Interviewer: The target is elongation factor 1-beta from Methanococcus aeolicus: MGIVMVKLKVMPVSPEVNKDELSAKIKETVESMDIICRNIEVEPLAFGLYAVFPLIEMEEKEGGTEPVEEALANLDDVESVESVEVSLV

The starting nanobody, numbered sequentially rather than by an antibody scheme, is: DVQLVESGGGLVQPGGSLRLSCAASGFTISKFISGWFRQAPGKEREFIGAIMPKSGRPYYEVSEKGRFTISRDNSKNTLYLQMNSLRPEDTAVYYCAAADPKDSYVTELYWGQGTLVTVSS

Here is the predicted structure of the unmutated complex.
């Protein structure tokens, strides 16, 4: 079993969601699941939007990133969550 | 082929209302971020607002708050812009645009041809 680095994309329900508060909530949620959050980037998108890109480190396991993606997607201010990169360490 | 076609533009008096339509083909509008821009003569294209794909929640550029409403009819694959209390400064070509939220950085936008709205006495 190896270690994977996963870059997720977390899109808020609107650009009016405070990006620092959302980033903090994302970090808190990831870490509550015993997953290491290595980095969080916030990037502007078209339509005046932004997205938050946490880089997480986790062991390869059944279900992959689905549990953490579901947890983040259930946050009130989150529109969607997707994996955008997966790398073996 | 992906296509967006605006309609509903025209001449309207100050204080009037107008509803613009944007018919999408070649993709499902409710799976894309979609919204409205405008470009007045001699000005840069200006963002008005958009609607989120999953939630269907609209959001607006602050300066347009309260007069404009964005909605979507998924059964007709169509985006709408309802404009109320129109002013001469709302005169512009109005454009519909859409982007796939699965594009990691939302770098490719699809644009309509635009529809002219003229607000004049």
């Amino acid at each position: 079993m190896g270690i994977v680095m996963v870059k997720l994309k977390v899109m808020p329900v609107s650009p009016e969601v405070n990006k620092d508060e959302l980033s903090a909530k994302i970090k808190e949620t990831v870490e509550s699941m015993d997953i290491i959050c290595r980095n969080i980037e916030v990037e502007p998108l078209a339509f005046g939007l932004y997205a938050v890109f946490p880089l997480i480190e986790m062991e390869e396991k059944e279900g992959g990133t689905e549990p953490v993606e579901e947890a983040l997607a259930n946050l009130d201010d989150v529109e969607s969550v997707e994996s955008v990169e997966v790398s073996l360490v | 082929d992906v296509q967006l076609v605006e309609s509903g533009g025209g001449l309207v008096q100050p204080g009037g209302s107008l509803r613009l339509s944007c018919a999408a083909s070649g993709f499902t509008i409710s799976k894309f971020i979609s919204g409205w821009f405008r470009q007045a003569p001699g000005k840069e294209r200006e963002f008005i607002g958009a609607i989120m794909p999953k939630s269907g929640r609209p959001y607006y550029e602050v300066s347009e708050k309260g007069r404009f409403t964005i909605s979507r009819d998924n059964s007709k694959n169509t985006l709408y812009l309802q404009m109320n209390s129109l002013r001469p400064e709302d005169t512009a070509v109005y454009y519909c645009a859409a982007a796939d939220p699965k594009d990691s950085y939302v770098t490719e936008l699809y644009w309509g041809q635009g529809t002219l709205v003229t607000v004049s006495s």

Where do they meet?

Designer: On the target's strands and neighbouring loops. Nanobody framework and CDR residues surround target F47, CDR2 reaches target V13 and E79, and CDR3 lies along target K7, K9 and L45. All structures and binding changes here are computed, not measured.

Interviewer: Binder M52 touches target M11, V13, L49 and E79; S104 meets target V84 and hydrogen-bonds through its backbone to K9. Is M52F/S104E enhancing, neutral or detrimental?

Designer: Strongly detrimental, by prediction. F52 loses target M11, and E104 loses the K9 bond. Neither substitution can be blamed alone.

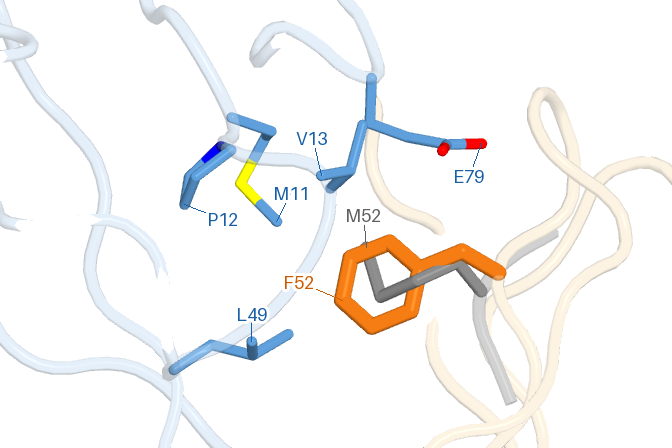
M52F is shown with the old side chain gray, the new orange, and target M11, P12, V13, L49 and E79 blue. These views use one predicted model apiece and draw its polar contacts as dashes; only those that persist from model to model count as bonds in the text.

Interviewer: In the starting design, the K54 and D103 backbones bond to target E79 and K9 respectively, and L109 touches target A46 and F47. Should M52F/K54G/D103G/L109T be avoided?

Designer: Yes, predicted binding drops sharply. The pose shifts, G54 leaves target E79 and T109 loses A46, though G103 keeps its bond. The added glycines may loosen the loops in this combination.

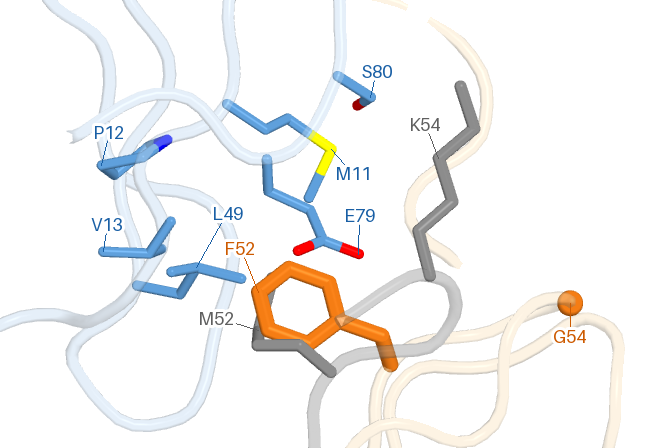
M52F/K54G is shown near target M11, L49 and E79.

Interviewer: Binder V106 rests against target L45. How would you describe the impact of M52F/K54G/S104P/V106P?

Designer: Negative, the model predicts, so the start remains the current lead. The binder repositions, with P104 leaving target K9 for M11, L45, A46 and L49. Prolines restrict the backbone and may reshape CDR3.

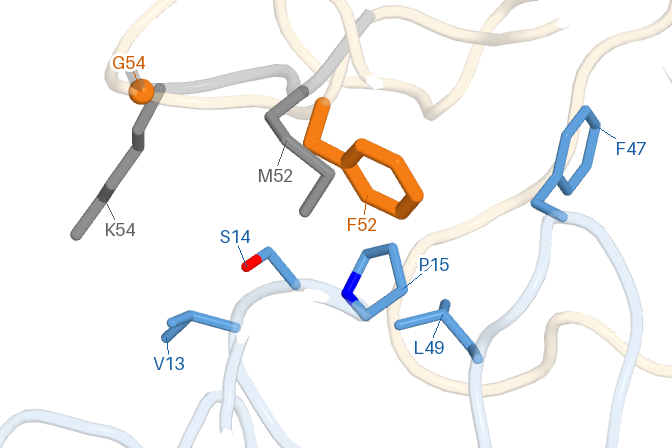
M52F/K54G appears near target S14, P15, F47 and L49, with the old binder overlaid on the new pose.

Interviewer: Binder I33 touches target M11, F47 and L49; P101 meets target M11 and K9. Before I order I33L/P101I/S104E, does it hurt binding?

Designer: No, it is predicted to help, and becomes the current lead. L33 reaches target A46, I101 reaches L45, and E104 forms a salt bridge with target K7, despite nearby E85. S104E also appears in a losing variant, so its value may depend on its companions.

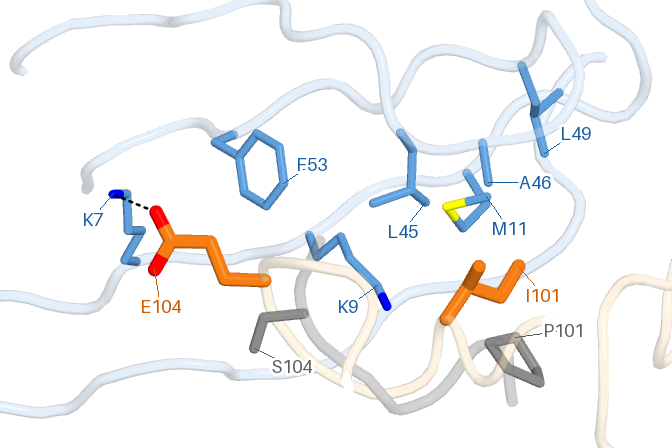
S104E/P101I is shown with target K7, K9, L45 and F53.

Interviewer: Binder A99 touches target F47, and D103 bonds to target K9. Up, down or flat after A99V/D103G?

Designer: Predicted binding goes up, and both carry forward. V99 adds target A46, while the G103 backbone bonds to target K9 and E82. Glycine may let the loop settle while removing a negative charge near E82, though its contribution isn't isolated.

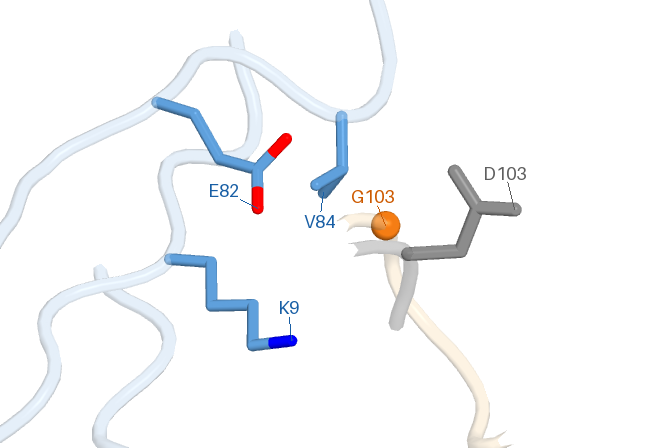
D103G is shown with target K9, E82 and V84.

Interviewer: Binder F32 and P58 lack steady contacts, S34 grazes target F47, and M52 touches target V13, L49 and E79. For my report, what is the expected effect of F32Y/S34A/M52F/P58T?

Designer: Expected to enhance binding slightly, making this the current lead. The substituted positions keep much the same contacts. Elsewhere, binder R57 gains a salt bridge to target E79, so the benefit may be indirect.

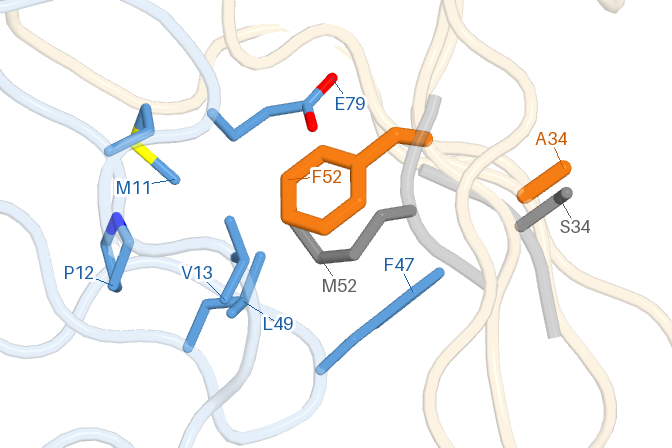
M52F/S34A appears with target V13, F47, L49 and E79.

Interviewer: Binder K54 now lacks steady contact, K102 grazes target K9 and E82, and V106 and L109 touch target L45 and F47 respectively. How would you classify K54G/K102S/V106A/L109I?

Designer: Neutral in the prediction; the current lead stays. A106 and I109 retain those partners, and the two lysine side chains seem dispensable.

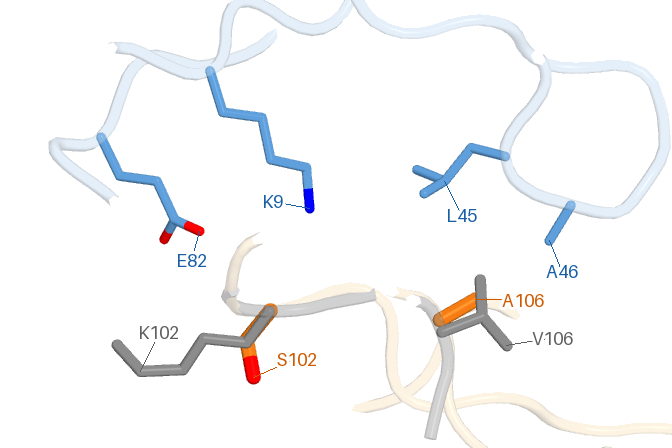
V106A/K102S is shown with target K9, L45, A46 and E82.

Interviewer: Binder V99 touches target A46 and F47, and E104 pairs with target K7. Should K54G/V99A/E104K/L109T be avoided?

Designer: Not necessarily; it's predicted to be neutral, though it isn't kept. A99 loses target A46. K104 pairs with target E85 while sitting near K7. With both charges close by, either sign apparently finds one attraction and one repulsion.

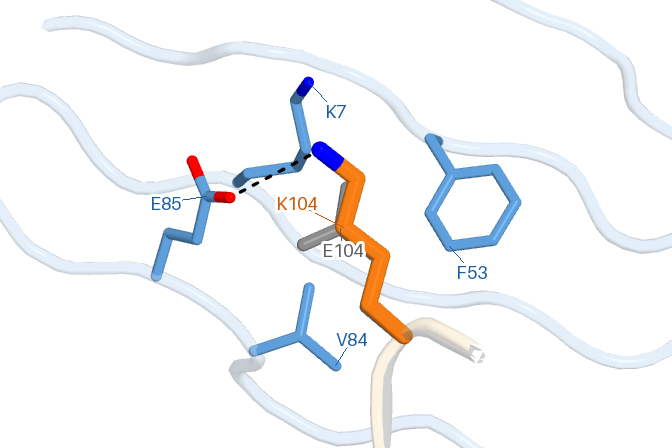
E104K is shown with target K7, F53, V84 and E85.

Interviewer: Binder L33 touches target F47 and L49, while A98 only brushes that F47. What is the impact of L33F/A98V/E104D/V106L?

Designer: Strongly negative, by prediction. The model cannot place this variant reliably, so there are no contacts to explain it. Crowding by the larger side chains, or aspartate's shorter reach, is only a guess.

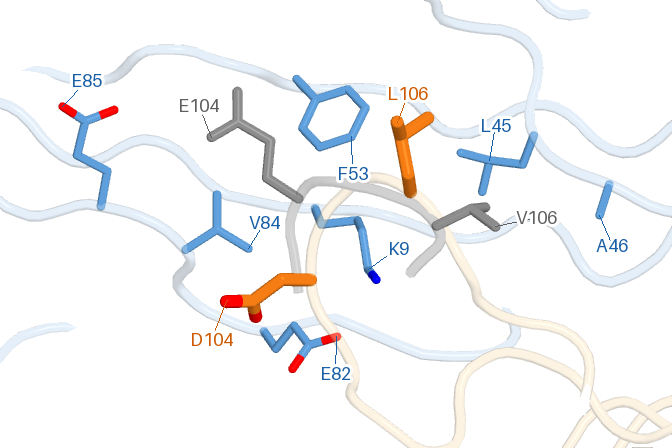
E104D/V106L appears with target K9, L45, F53 and E85.

Interviewer: Binder V99 and L109 both meet target F47, with K102 at the margin. Before I order V99A/K102S/L109T, does binding suffer?

Designer: No, it's modelled as essentially neutral, and the current lead stands. A99 still touches target F47, while T109 just grazes it. The other residues around that ring probably suffice.

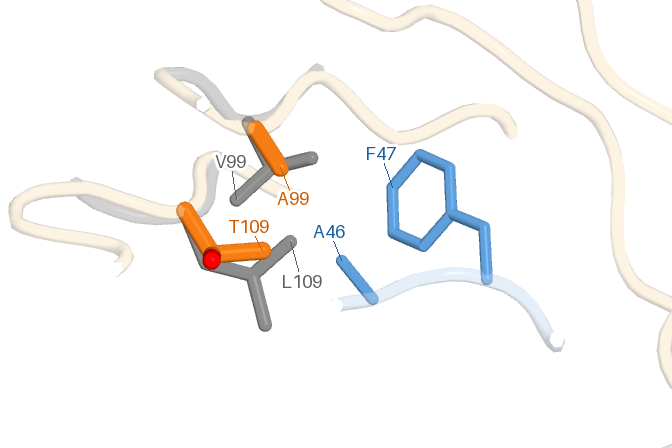
V99A/L109T is shown with target A46 and F47.

Interviewer: Binder G35 brushes target F47, G103 bonds to target K9 and E82, and E104 contacts target K7, F53 and V84. Up, down or flat after G35F/G103H/E104W?

Designer: Far down, in the prediction. The pose changes: F35 meets target F47, H103 has no steady partner, and W104 moves to target L45, A46, F47 and L49. The added bulk plausibly displaces CDR3 from its polar anchors.

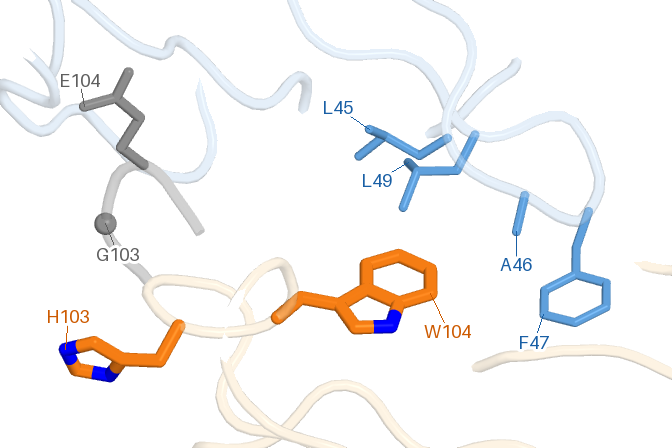
E104W/G103H appears near target L45, A46, F47 and L49, with the old binder overlaid on the new pose.

Interviewer: Binder F52 lies against target V13, L49 and E79, while K54 has no steady partner. Briefly, what should I expect from F52H/K54G?

Designer: No appreciable effect on predicted binding, so it isn't adopted. H52 keeps target L49 and E79 and hydrogen-bonds to the V13 backbone. This partly polar patch seems to accept either ring.

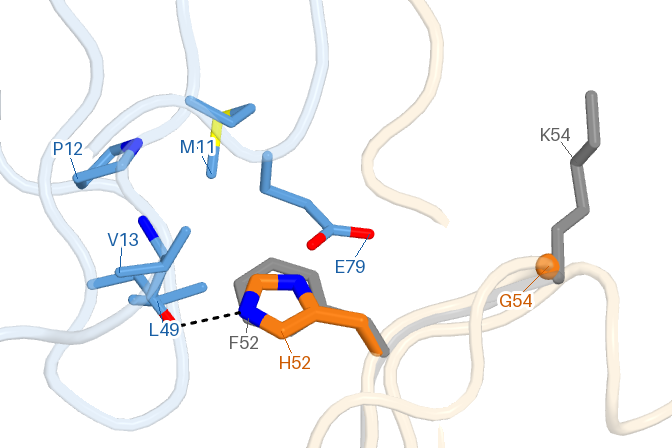
F52H/K54G is shown with target V13, L49 and E79.

Interviewer: Binder K102 skims target K9 and E82, and L109 touches target F47. Is K102A/L109A enhancing, neutral or detrimental?

Designer: Neutral, as computed, leaving the current lead in place. Even A109 reaches target F47, suggesting that neither long side chain is needed.

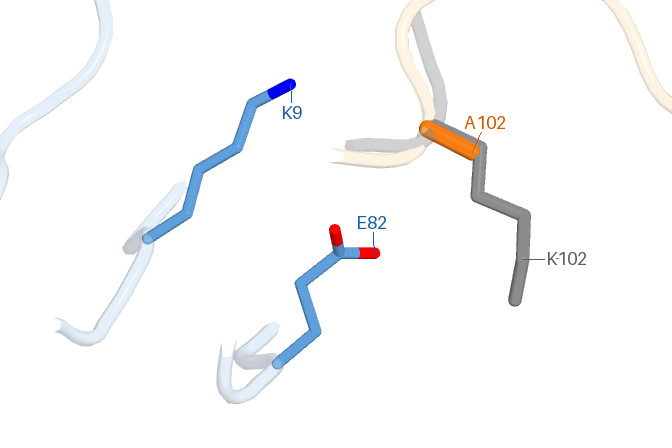
K102A is shown with target K9 and E82.

Interviewer: Binder I101 touches target L45 and bonds to K9, while V99 and L109 meet target F47. Should V99A/I101V/L109T be avoided?

Designer: Not necessarily; predicted binding is about the same, and it isn't carried forward. V101 keeps both contacts and adds target M11. The K9 bond uses the binder's backbone, which probably explains why it survives the shorter side chain.

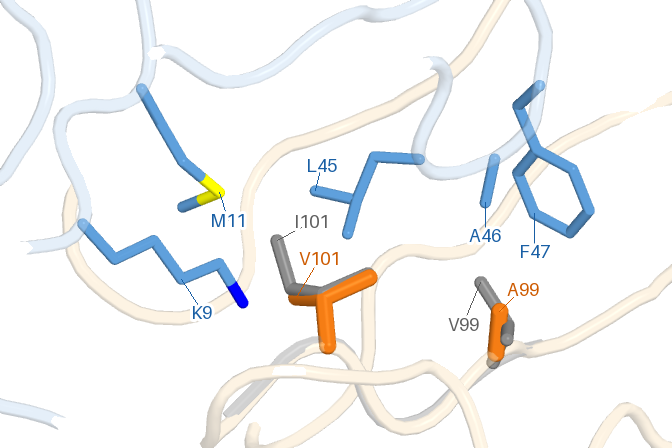
I101V/V99A appears with target K9, M11, L45, A46 and F47.

Interviewer: Which design is best overall?

Designer: The one carrying F32Y/I33L/S34A/M52F/P58T/A99V/P101I/D103G/S104E, with a confidently modelled interface and far better predicted binding than the start: DVQLVESGGGLVQPGGSLRLSCAASGFTISKYLAGWFRQAPGKEREFIGAIFPKSGRTYYEVSEKGRFTISRDNSKNTLYLQMNSLRPEDTAVYYCAAVDIKGEYVTELYWGQGTLVTVSS

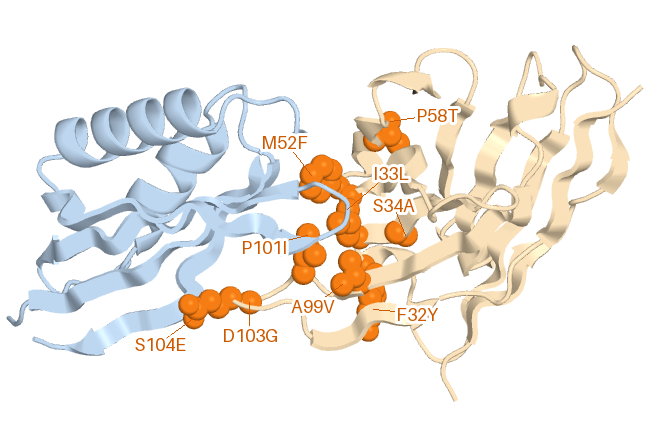
The final complex shows the target pale blue, the binder pale orange, and side chains changed from the start as orange spheres.

Interviewer: What does this target want from a binder?

Designer: The predictions favor a hydrophobic cradle for target F47, built from binder L33, A97, V99 and L109 and the binder's own framework F37 and F47. Aliphatic side chains at binder 101 and 106 cover target L45. In CDR2, phenylalanine or histidine at 52 suits target V13 and L49, while binder S55 and R57 engage target E79 and binder Y59 bonds to the backbone of target F47.

They also favor a CDR3 backbone that bonds to target K9 and E82, with glycine at 103, and glutamate or lysine at 104 near target K7 and E85. In the best design, binder positions 54, 99, 102, 106 and 109 tolerate smaller residues. The predictions disfavor combinations that put prolines at 104 and 106, or that add bulk at 33 or 35 alongside CDR3 changes, though no single substitution is isolated as the cause.